The target, the bacterial NGG1p interacting factor NIF3 (possibly just one domain of it): MFVICFYVPKAKSAQVKEAMFQAGAGQIGLYSHCAFEVQGVGQFKPLTGSMPAIGQIDSLEYVEEVKVEMACQSEKIHEVISAMKAAHPYEEVAFHIIRSVDLSED

The starting binder, a nanobody: QVKLQQSGGGLVQPGGSLRLSCAASESISDDDLLGWYRQAPGNQRELVATILYGEDTDYADSVKGRFTISRDNAKNTVYLQMNNLEPGDTAVYYCNLFPIYSSEPDRTYWGQGTQVTVSS

Modelled complex:
């Protein structure tokens, strides 16, 4: 199983989450639409050669955003990541995935 | 575009071993999710094994302890070592490369498929 962590402006979080839920993410037992989000401030400095949607090259920028975490079964990872990218407002999506260890009684 | 060329496979007796290979036409990033899938006649394609970040492996329950996924970065190749093969392992096997962090949402690559037949 994977955990997907992505960063998105607050106003766009719902549309990205919904696209990922429809692709099969956020299913934990008998619960659907499972996600956690936290508000924060992202920062970045665009370097020469980038095409920043926000900010200026070589200037440190701060943006208000939410970090969202969702569980995703390995069999669904292709569809879920594709759905996230397609619904996300940025061309370059800030995210990462982590494989979770299964501690069940196998 | 990345091309995936598969090799290995064939006919083997129960309890036998095969090693599948999948060579990429370009360098494989440690950030790429590499996998092996299989499809038996009348069934949906199913996930067999994945490798991420070079060493993070996981397996379908039906193959745990018998199959091993690995990669060789110098050869841009991913392998599936299949031991103690059973008739239920008979399928067409596909390698997959999923560049998770590509900006393109639908970017994924599949090999051409390799038949594995375990004789009954």
């Amino acid at each position: 199983m994977f955990v997907i962590c992505f960063y998105v402006p607050k106003a766009k979080s719902a549309q990205v989450k919904e696209a990922m839920f429809q692709a099969g993410a956020g299913q934990i037992g008998l619960y659907s639409h499972c996600a956690f989000e936290v508000q924060g401030v992202g920062q970045f400095k665009p370097l020469t050669g980038s095409m920043p949607a926000i900010g200026q090259i070589d200037s440190l920028e701060y943006v208000e955003e939410v970090k969202v975490e969702m569980a995703c079964q390995s069999e669904k990872i292709h569809e879920v990541i594709s759905a996230m990218k397609a619904a996300h407002p940025y061309e370059e999506v800030a995210f990462h995935i982590i494989r979770s260890v299964d501690l069940s009684e196998d | 575009q990345v091309k995936l060329q598969q090799s290995g496979g064939g006919l083997v007796q129960p309890g036998g071993s095969l090693r599948l290979s999948c060579a990429a036409s370009e360098s494989i990033s440690d950030d790429d999710l590499l996998g092996w899938y299989r499809q038996a006649p009348g069934n949906q394609r199913e996930l067999v094994a994945t490798i991420l970040y070079g060493e993070d492996t996981d397996y379908a329950d039906s193959v745990k302890g018998r199959f091993t996924i690995s990669r060789d970065n110098a050869k841009n190749t991913v392998y599936l070592q299949m031991n103690n093969l059973e008739p239920g392992d008979t399928a067409v096997y596909y390698c997959n490369l999923f560049p998770i962090y590509s900006s393109e949402p639908d970017r994924t690559y599949w090999g051409q498929g390799t038949q594995v037949t375990v004789s009954s």

The site spans a helical stretch of the target, from Ser74 to Ala86, and neighbouring strands carrying Phe2, Phe95, His96, Ile97 and Arg99. Residues are numbered sequentially along each chain, not by an antibody scheme. Every structure and binding outcome here is computed, and none is measured. Each step makes one or two swaps in the binder and is compared with the parent sequence, the best design up to that point.

Thr108, in the binder's CDR3 loop, grazes target His78. True or false: T108S would impair predicted recognition of the target?

Prediction: False, recognition stays steady. Serine grazes His78 too, so the missing methyl group probably matters little. Nearby, binder Asp106 gains a hydrogen bond to target Ser82 while Pro105 loses some packing. The parent sequence stays.

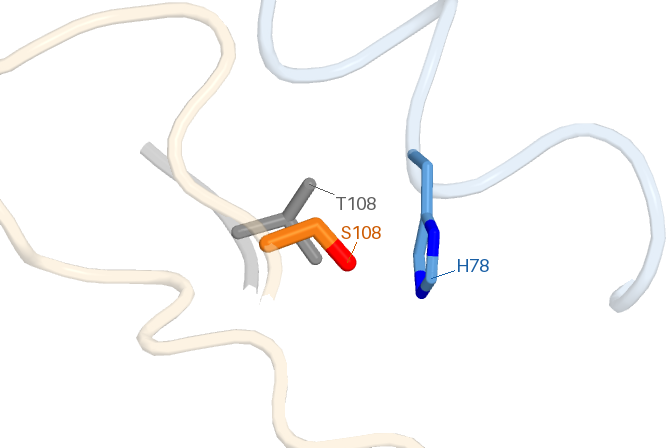
T108S beside target His78, with the old side chain gray, the new one orange and target residues blue. Only one of the repeated predictions is pictured each time, with dashes for its possible hydrogen bonds; the discussion ignores those that don't recur across predictions.

Leu33 in CDR1 rests on target Phe2, and Phe98 in CDR3 lies against target His78 and Ile81. With L33S/F98S, would the modelled binder be poorer?

Prediction: Yes, far poorer, with no reliable placement on the target. Two small polar serines likely leave hydrophobic surface uncovered, though the blame can't be divided between them.

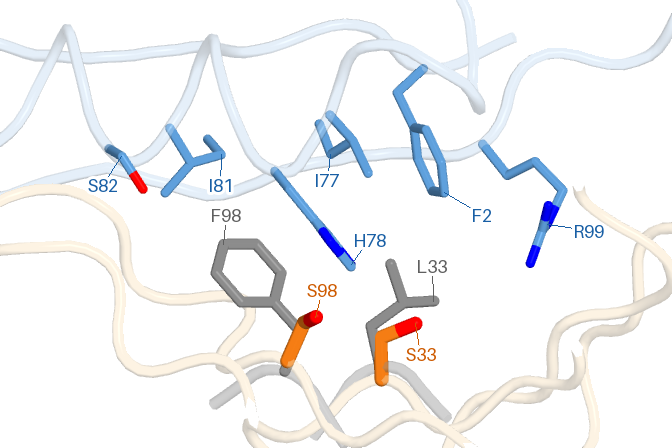
L33S/F98S laid onto the parent's pose, with target Phe2, Ile77, His78, Ile81, Ser82 and Arg99.

Leu52 in CDR2 leans on target Ile97. Does L52I enhance predicted binding?

Prediction: Yes, it does. Isoleucine keeps that contact, while binder Leu33 now reaches target Ile77 and binder Ile100 reaches target Ile81. Branching closer to the backbone may seat the hydrophobic surfaces more snugly. L52I joins the parent sequence.

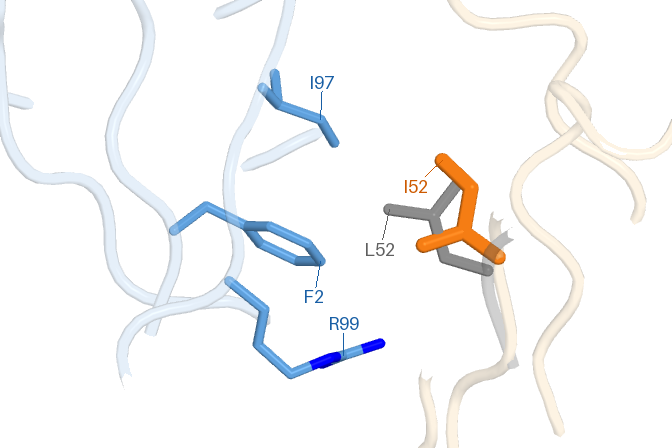
L52I with target Phe2, Ile97 and Arg99.

Tyr101 in CDR3 covers target Phe95 and His96 and hydrogen-bonds to the backbone of target Ile97. Is it true that Y101I would impair predicted recognition?

Prediction: True, and severely, leaving no dependable pose. Isoleucine is hydrophobic but has neither a flat ring nor a hydroxyl, and this strand probably calls for one or both. The swap is dropped.

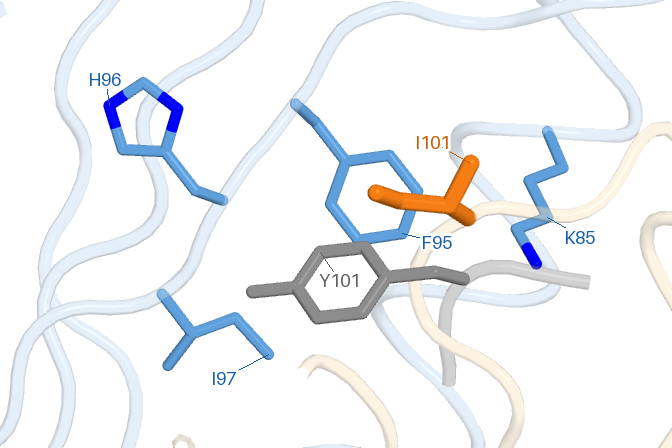
Y101I with target Lys85, Phe95, His96 and Ile97.

Asp106 in CDR3 only brushes target Ser82. Suppose D106T were present: would the modelled binder be poorer?

Prediction: No, about as good as before. Threonine brushes Ser82 as well, suggesting that the charge is dispensable. In the binder's framework, Lys64 gains a salt bridge to target Glu105, but Asp61 also comes near that like charge. The parent sequence is unchanged.

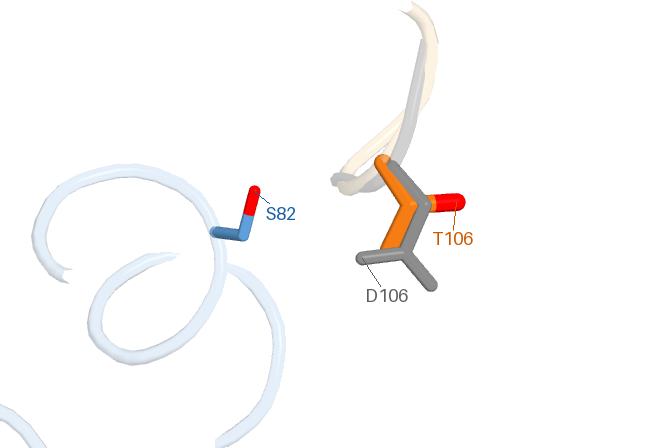
D106T beside target Ser82.

Ser103 in CDR3 skims target Lys85, Glu91 and Glu92. Is predicted binding enhanced by S103Q?

Prediction: No, essentially unaltered. The longer glutamine lies against Glu92 and hydrogen-bonds to the backbone of target Val93. Binder Pro105, however, loses its hydrogen bond to target Ser82 and its packing with Lys85, so gains and losses may cancel. The swap is not kept.

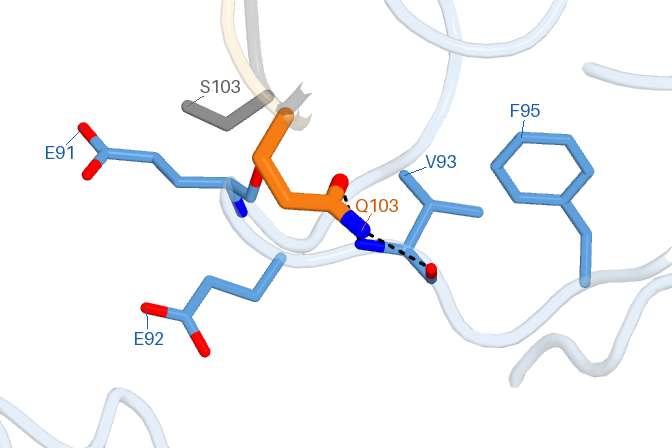
S103Q with target Glu91, Glu92, Val93 and Phe95.

Tyr53 in CDR2 hydrogen-bonds to the backbone of target Ile97, and Glu104 in CDR3 grazes target Lys85. True or false: Y53F/E104D would impair predicted recognition?

Prediction: True, by a wide margin. Phe53 rests on Ile97 without the hydrogen bond, Asp104 still grazes Lys85, and the contacts with target Ile77 and Ile81 that came with L52I disappear. The missing hydroxyl is a suspect, but this pair can't establish that.

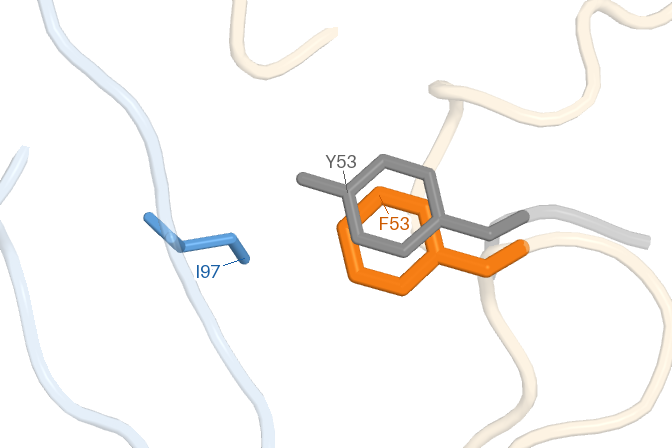
Y53F, from Y53F/E104D, beside target Ile97.

Pro99 in CDR3 makes a glancing contact with target Lys85, while binder Tyr101 engages target Phe95, His96 and Ile97. Would P99R/Y101G make a poorer binder in the model?

Prediction: Yes, much poorer, with no convincing pose. Glycine removes the ring, as the costly Y101I did. Arginine may add trouble by loosening the loop and bringing positive charge near Lys85.

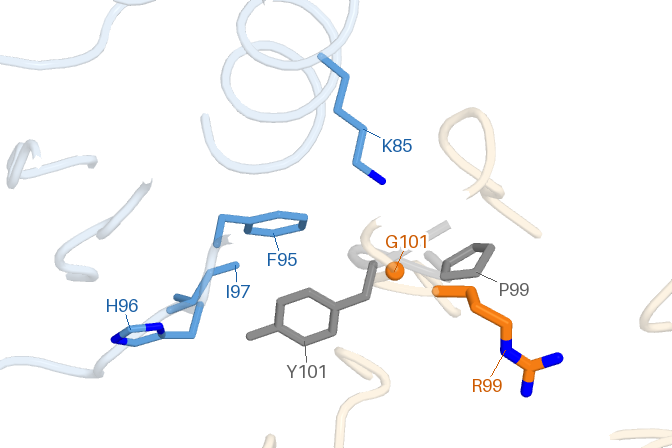
P99R/Y101G with target Lys85, Phe95, His96 and Ile97.

Binder Phe98 sits against target His78 and Ile81, and the backbone of Ser102 in CDR3 hydrogen-bonds to target Lys85. Does F98M/S102R enhance predicted binding?

Prediction: No, it is greatly diminished, and the binder's position becomes uncertain. Flexible methionine may replace the ring badly, arginine may repel Lys85, or both.

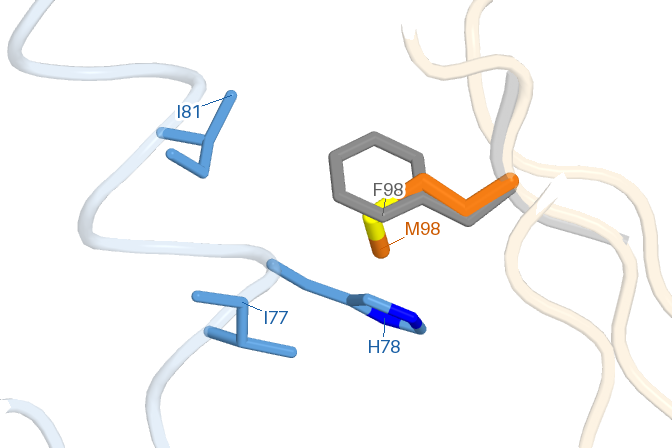
F98M, from F98M/S102R, laid onto the parent's pose with target Ile77, His78 and Ile81.

Binder Tyr53 has that hydrogen bond to the target's Ile97 backbone. Is it true that Y53F alone would impair predicted recognition?

Prediction: True. The ring settles on Ile97, but binder Ile52, Leu33 and Ile100 lose their contacts with target Ile97, Ile77 and Ile81, respectively. The hydroxyl seems to position the surrounding packing. The loss is smaller than with Y53F/E104D, hinting that E104D did harm too. The parent sequence keeps its tyrosine.

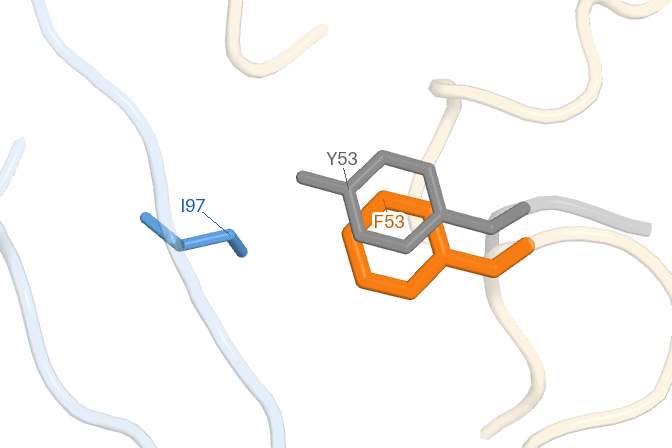
Y53F beside target Ile97.

Thr57 in CDR2 just reaches target Arg99, which forms salt bridges with binder Asp56 and Asp58. Suppose T57D were present: would the modelled binder be poorer?

Prediction: Yes, far poorer. The new aspartate makes no salt bridge, and binder Ile100 loses contact with target Ile81. That hardly explains so large a drop, though three acids in a row may strain the loop.

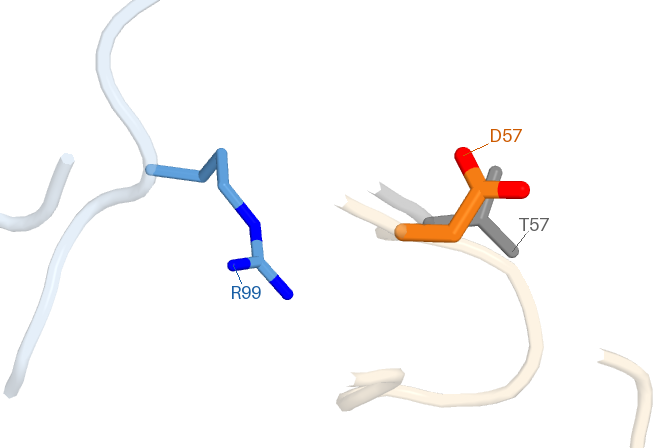
T57D beside target Arg99.

Binder Thr108 still grazes target His78. Is predicted binding enhanced by T108S now that the parent sequence carries L52I?

Prediction: No, again essentially unaltered. Binder Asp106 gains a hydrogen bond to target Ser82, while Pro105 loses its own along with its packing against target Lys85. It looks like an even trade, and threonine stays.

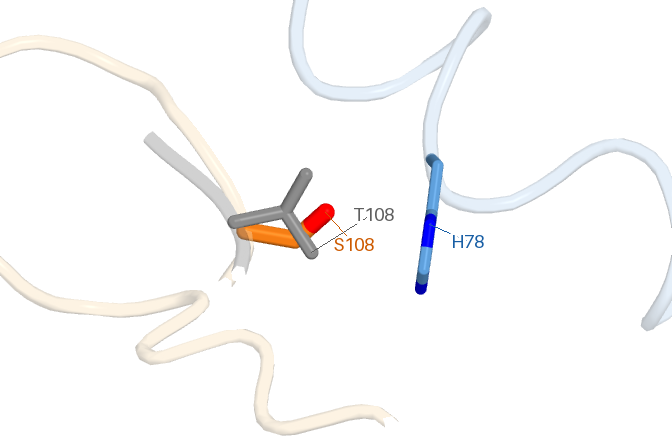
T108S beside target His78.

Ile100 in CDR3 nestles against target Ile81, Phe95 and Ile97, its backbone hydrogen-bonded to Lys85. Binder Ser103 skims target Lys85, Glu91 and Glu92. True or false: I100L/S103P would impair predicted recognition?

Prediction: False, recognition improves. Leu100 keeps those contacts except Ile81, and Pro103 only brushes Glu91. Binder Tyr101 leaves target His96 and moves its hydrogen bond from the backbone of Ile97 to that of Phe95. Leucine may fit better and proline may steady the loop, but this step can't separate them. Both enter the parent sequence.

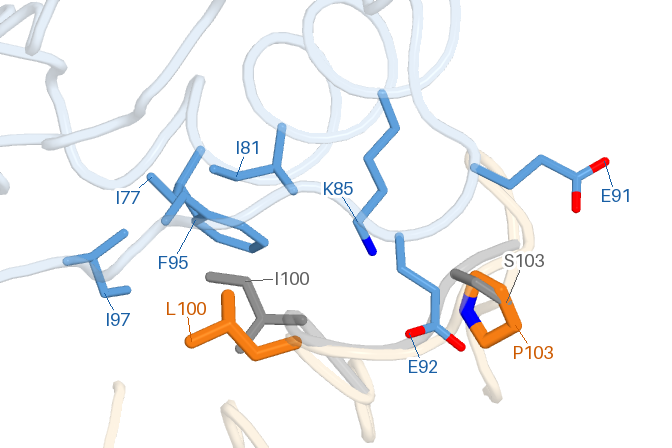
I100L/S103P with target Ile77, Ile81, Lys85, Glu91, Glu92, Phe95 and Ile97.

Binder Phe98 lies against target His78 and Ile81. Pro105 in CDR3 rests on target Ser82, Lys85 and Ala86, with a backbone hydrogen bond to Ser82. Would F98W/P105K make a poorer binder in the model?

Prediction: Yes, much poorer, and no trustworthy pose emerges. Tryptophan may be too bulky, and lysine replaces a compact ring with a flexible positive side chain beside Lys85. Either could be responsible.

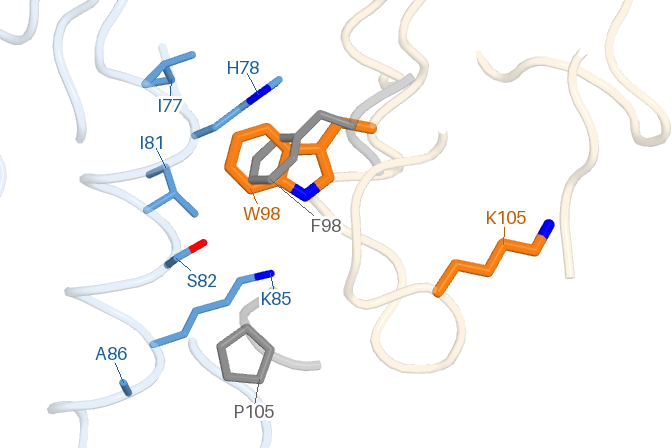
F98W/P105K with target Ile77, His78, Ile81, Ser82, Lys85 and Ala86.

Ile51 in CDR2 has only marginal contact with target Arg99, while binder Leu100 covers target Phe95 and Ile97 and hydrogen-bonds to Lys85. Does I51K/L100V enhance predicted binding?

Prediction: No, it falls sharply, with no well-defined placement. Valine may be too short for the patch. Position 51 usually faces a nanobody's core, so lysine could also disturb the fold.

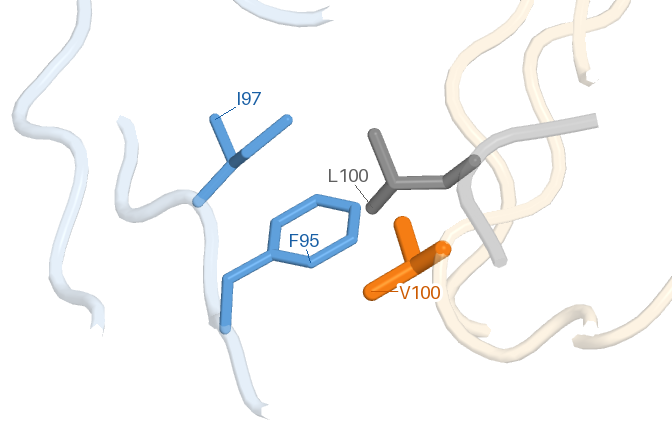
L100V, from I51K/L100V, with target Phe95 and Ile97.

Binder Ser102 holds target Lys85 through a backbone hydrogen bond. Is it true that S102D would impair predicted recognition?

Prediction: Not true, it improves. The hydrogen bond remains, and binder Lys64 gains a salt bridge to target Glu105, although that bridge came with no net benefit in D106T. Negative charge near Lys85 is a plausible reason, even without a direct salt bridge. S102D joins the parent sequence.

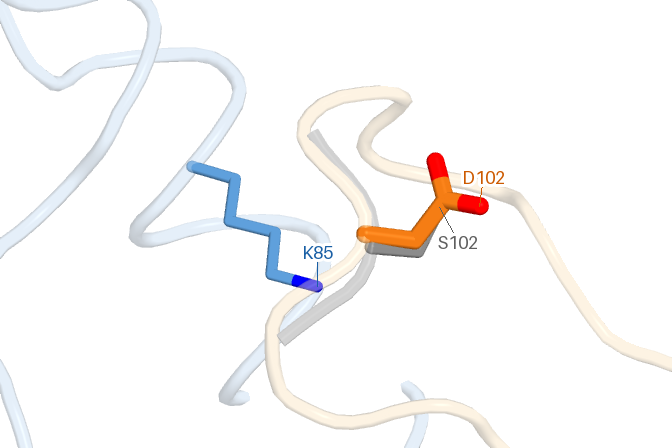
S102D beside target Lys85.

Binder Leu100 lies across target Phe95 and Ile97, its backbone bonded to Lys85. Suppose L100I restored the original residue: would the modelled binder be poorer?

Prediction: Yes, poorer. Isoleucine keeps Ile97 and Lys85 but lets go of Phe95. Binder Tyr101 loses its hydrogen bond to Phe95, and framework Tyr37 parts from target His78. Renewed contacts with target Phe2 and His96 apparently don't compensate. Leucine stays, and this isolated swap suggests it contributed to the I100L/S103P gain.

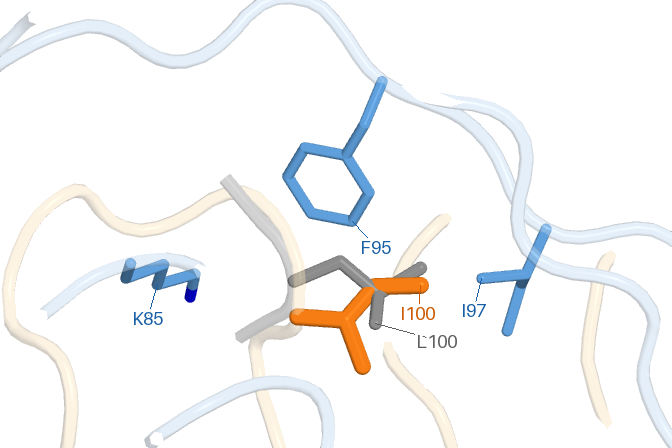
L100I with target Lys85, Phe95 and Ile97.

Binder Pro105 sits on target Ser82, Lys85 and Ala86 and hydrogen-bonds to Ser82. Is predicted binding enhanced by P105R?

Prediction: No, greatly diminished. Arginine finds no lasting contact, and binder Asp102 loses its hydrogen bond to Lys85. Binder Leu100 picks up target Ile81 and Tyr101 returns to its earlier contacts, without rescuing the design. The loop likely needs proline's compact rigidity, and positive charge near Lys85 may also hurt.

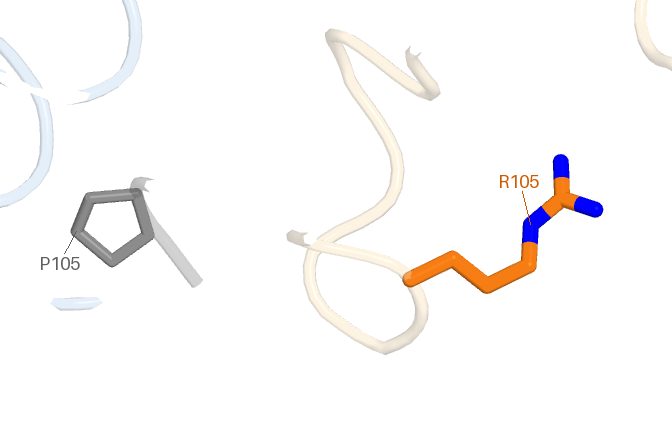
P105R with the parent laid onto the new pose, where no target residue is close enough to be drawn.

The best design carries L52I/I100L/S102D/S103P. It is predicted to bind far better than the starting nanobody, with moderate confidence in the modelled interface.

Its sequence: QVKLQQSGGGLVQPGGSLRLSCAASESISDDDLLGWYRQAPGNQRELVATIIYGEDTDYADSVKGRFTISRDNAKNTVYLQMNNLEPGDTAVYYCNLFPLYDPEPDRTYWGQGTQVTVSS

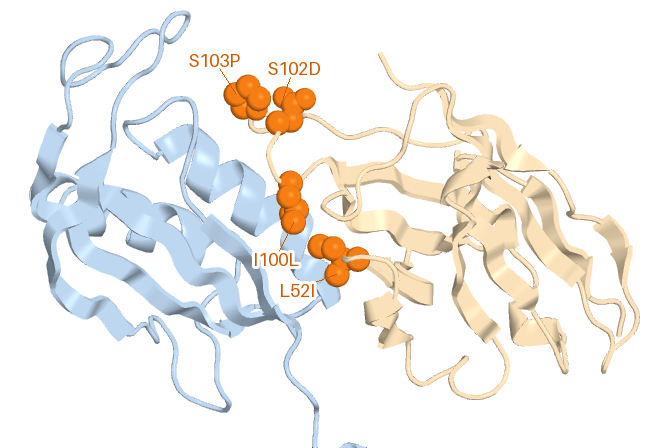
The final complex, with the target pale blue, the binder pale orange and side chains that differ from the start as orange spheres.

So what does this target want? The predictions favor closely fitted hydrophobic side chains over its Ile77, Ile81, Phe95 and Ile97: isoleucine at binder position 52 and leucine at 100, alongside Leu33 and Phe98, which were only ever changed in pairs. They favor tyrosines at binder positions 53 and 101, both hydrogen-bonded to the target's strand backbone. Near target Ser82 and Lys85, they favor aspartate at binder position 102 and proline at 105. Binder Asp56 and Asp58 pair with target Arg99, though neither was varied, while positions 103, 106 and 108 tolerate the swaps tried.

The predictions argue against removing either tyrosine or adding another acid at binder position 57. Every variant that changed Phe98 or put a positive charge in CDR3 also fared badly, though P105R is the only one of those tested as a single swap.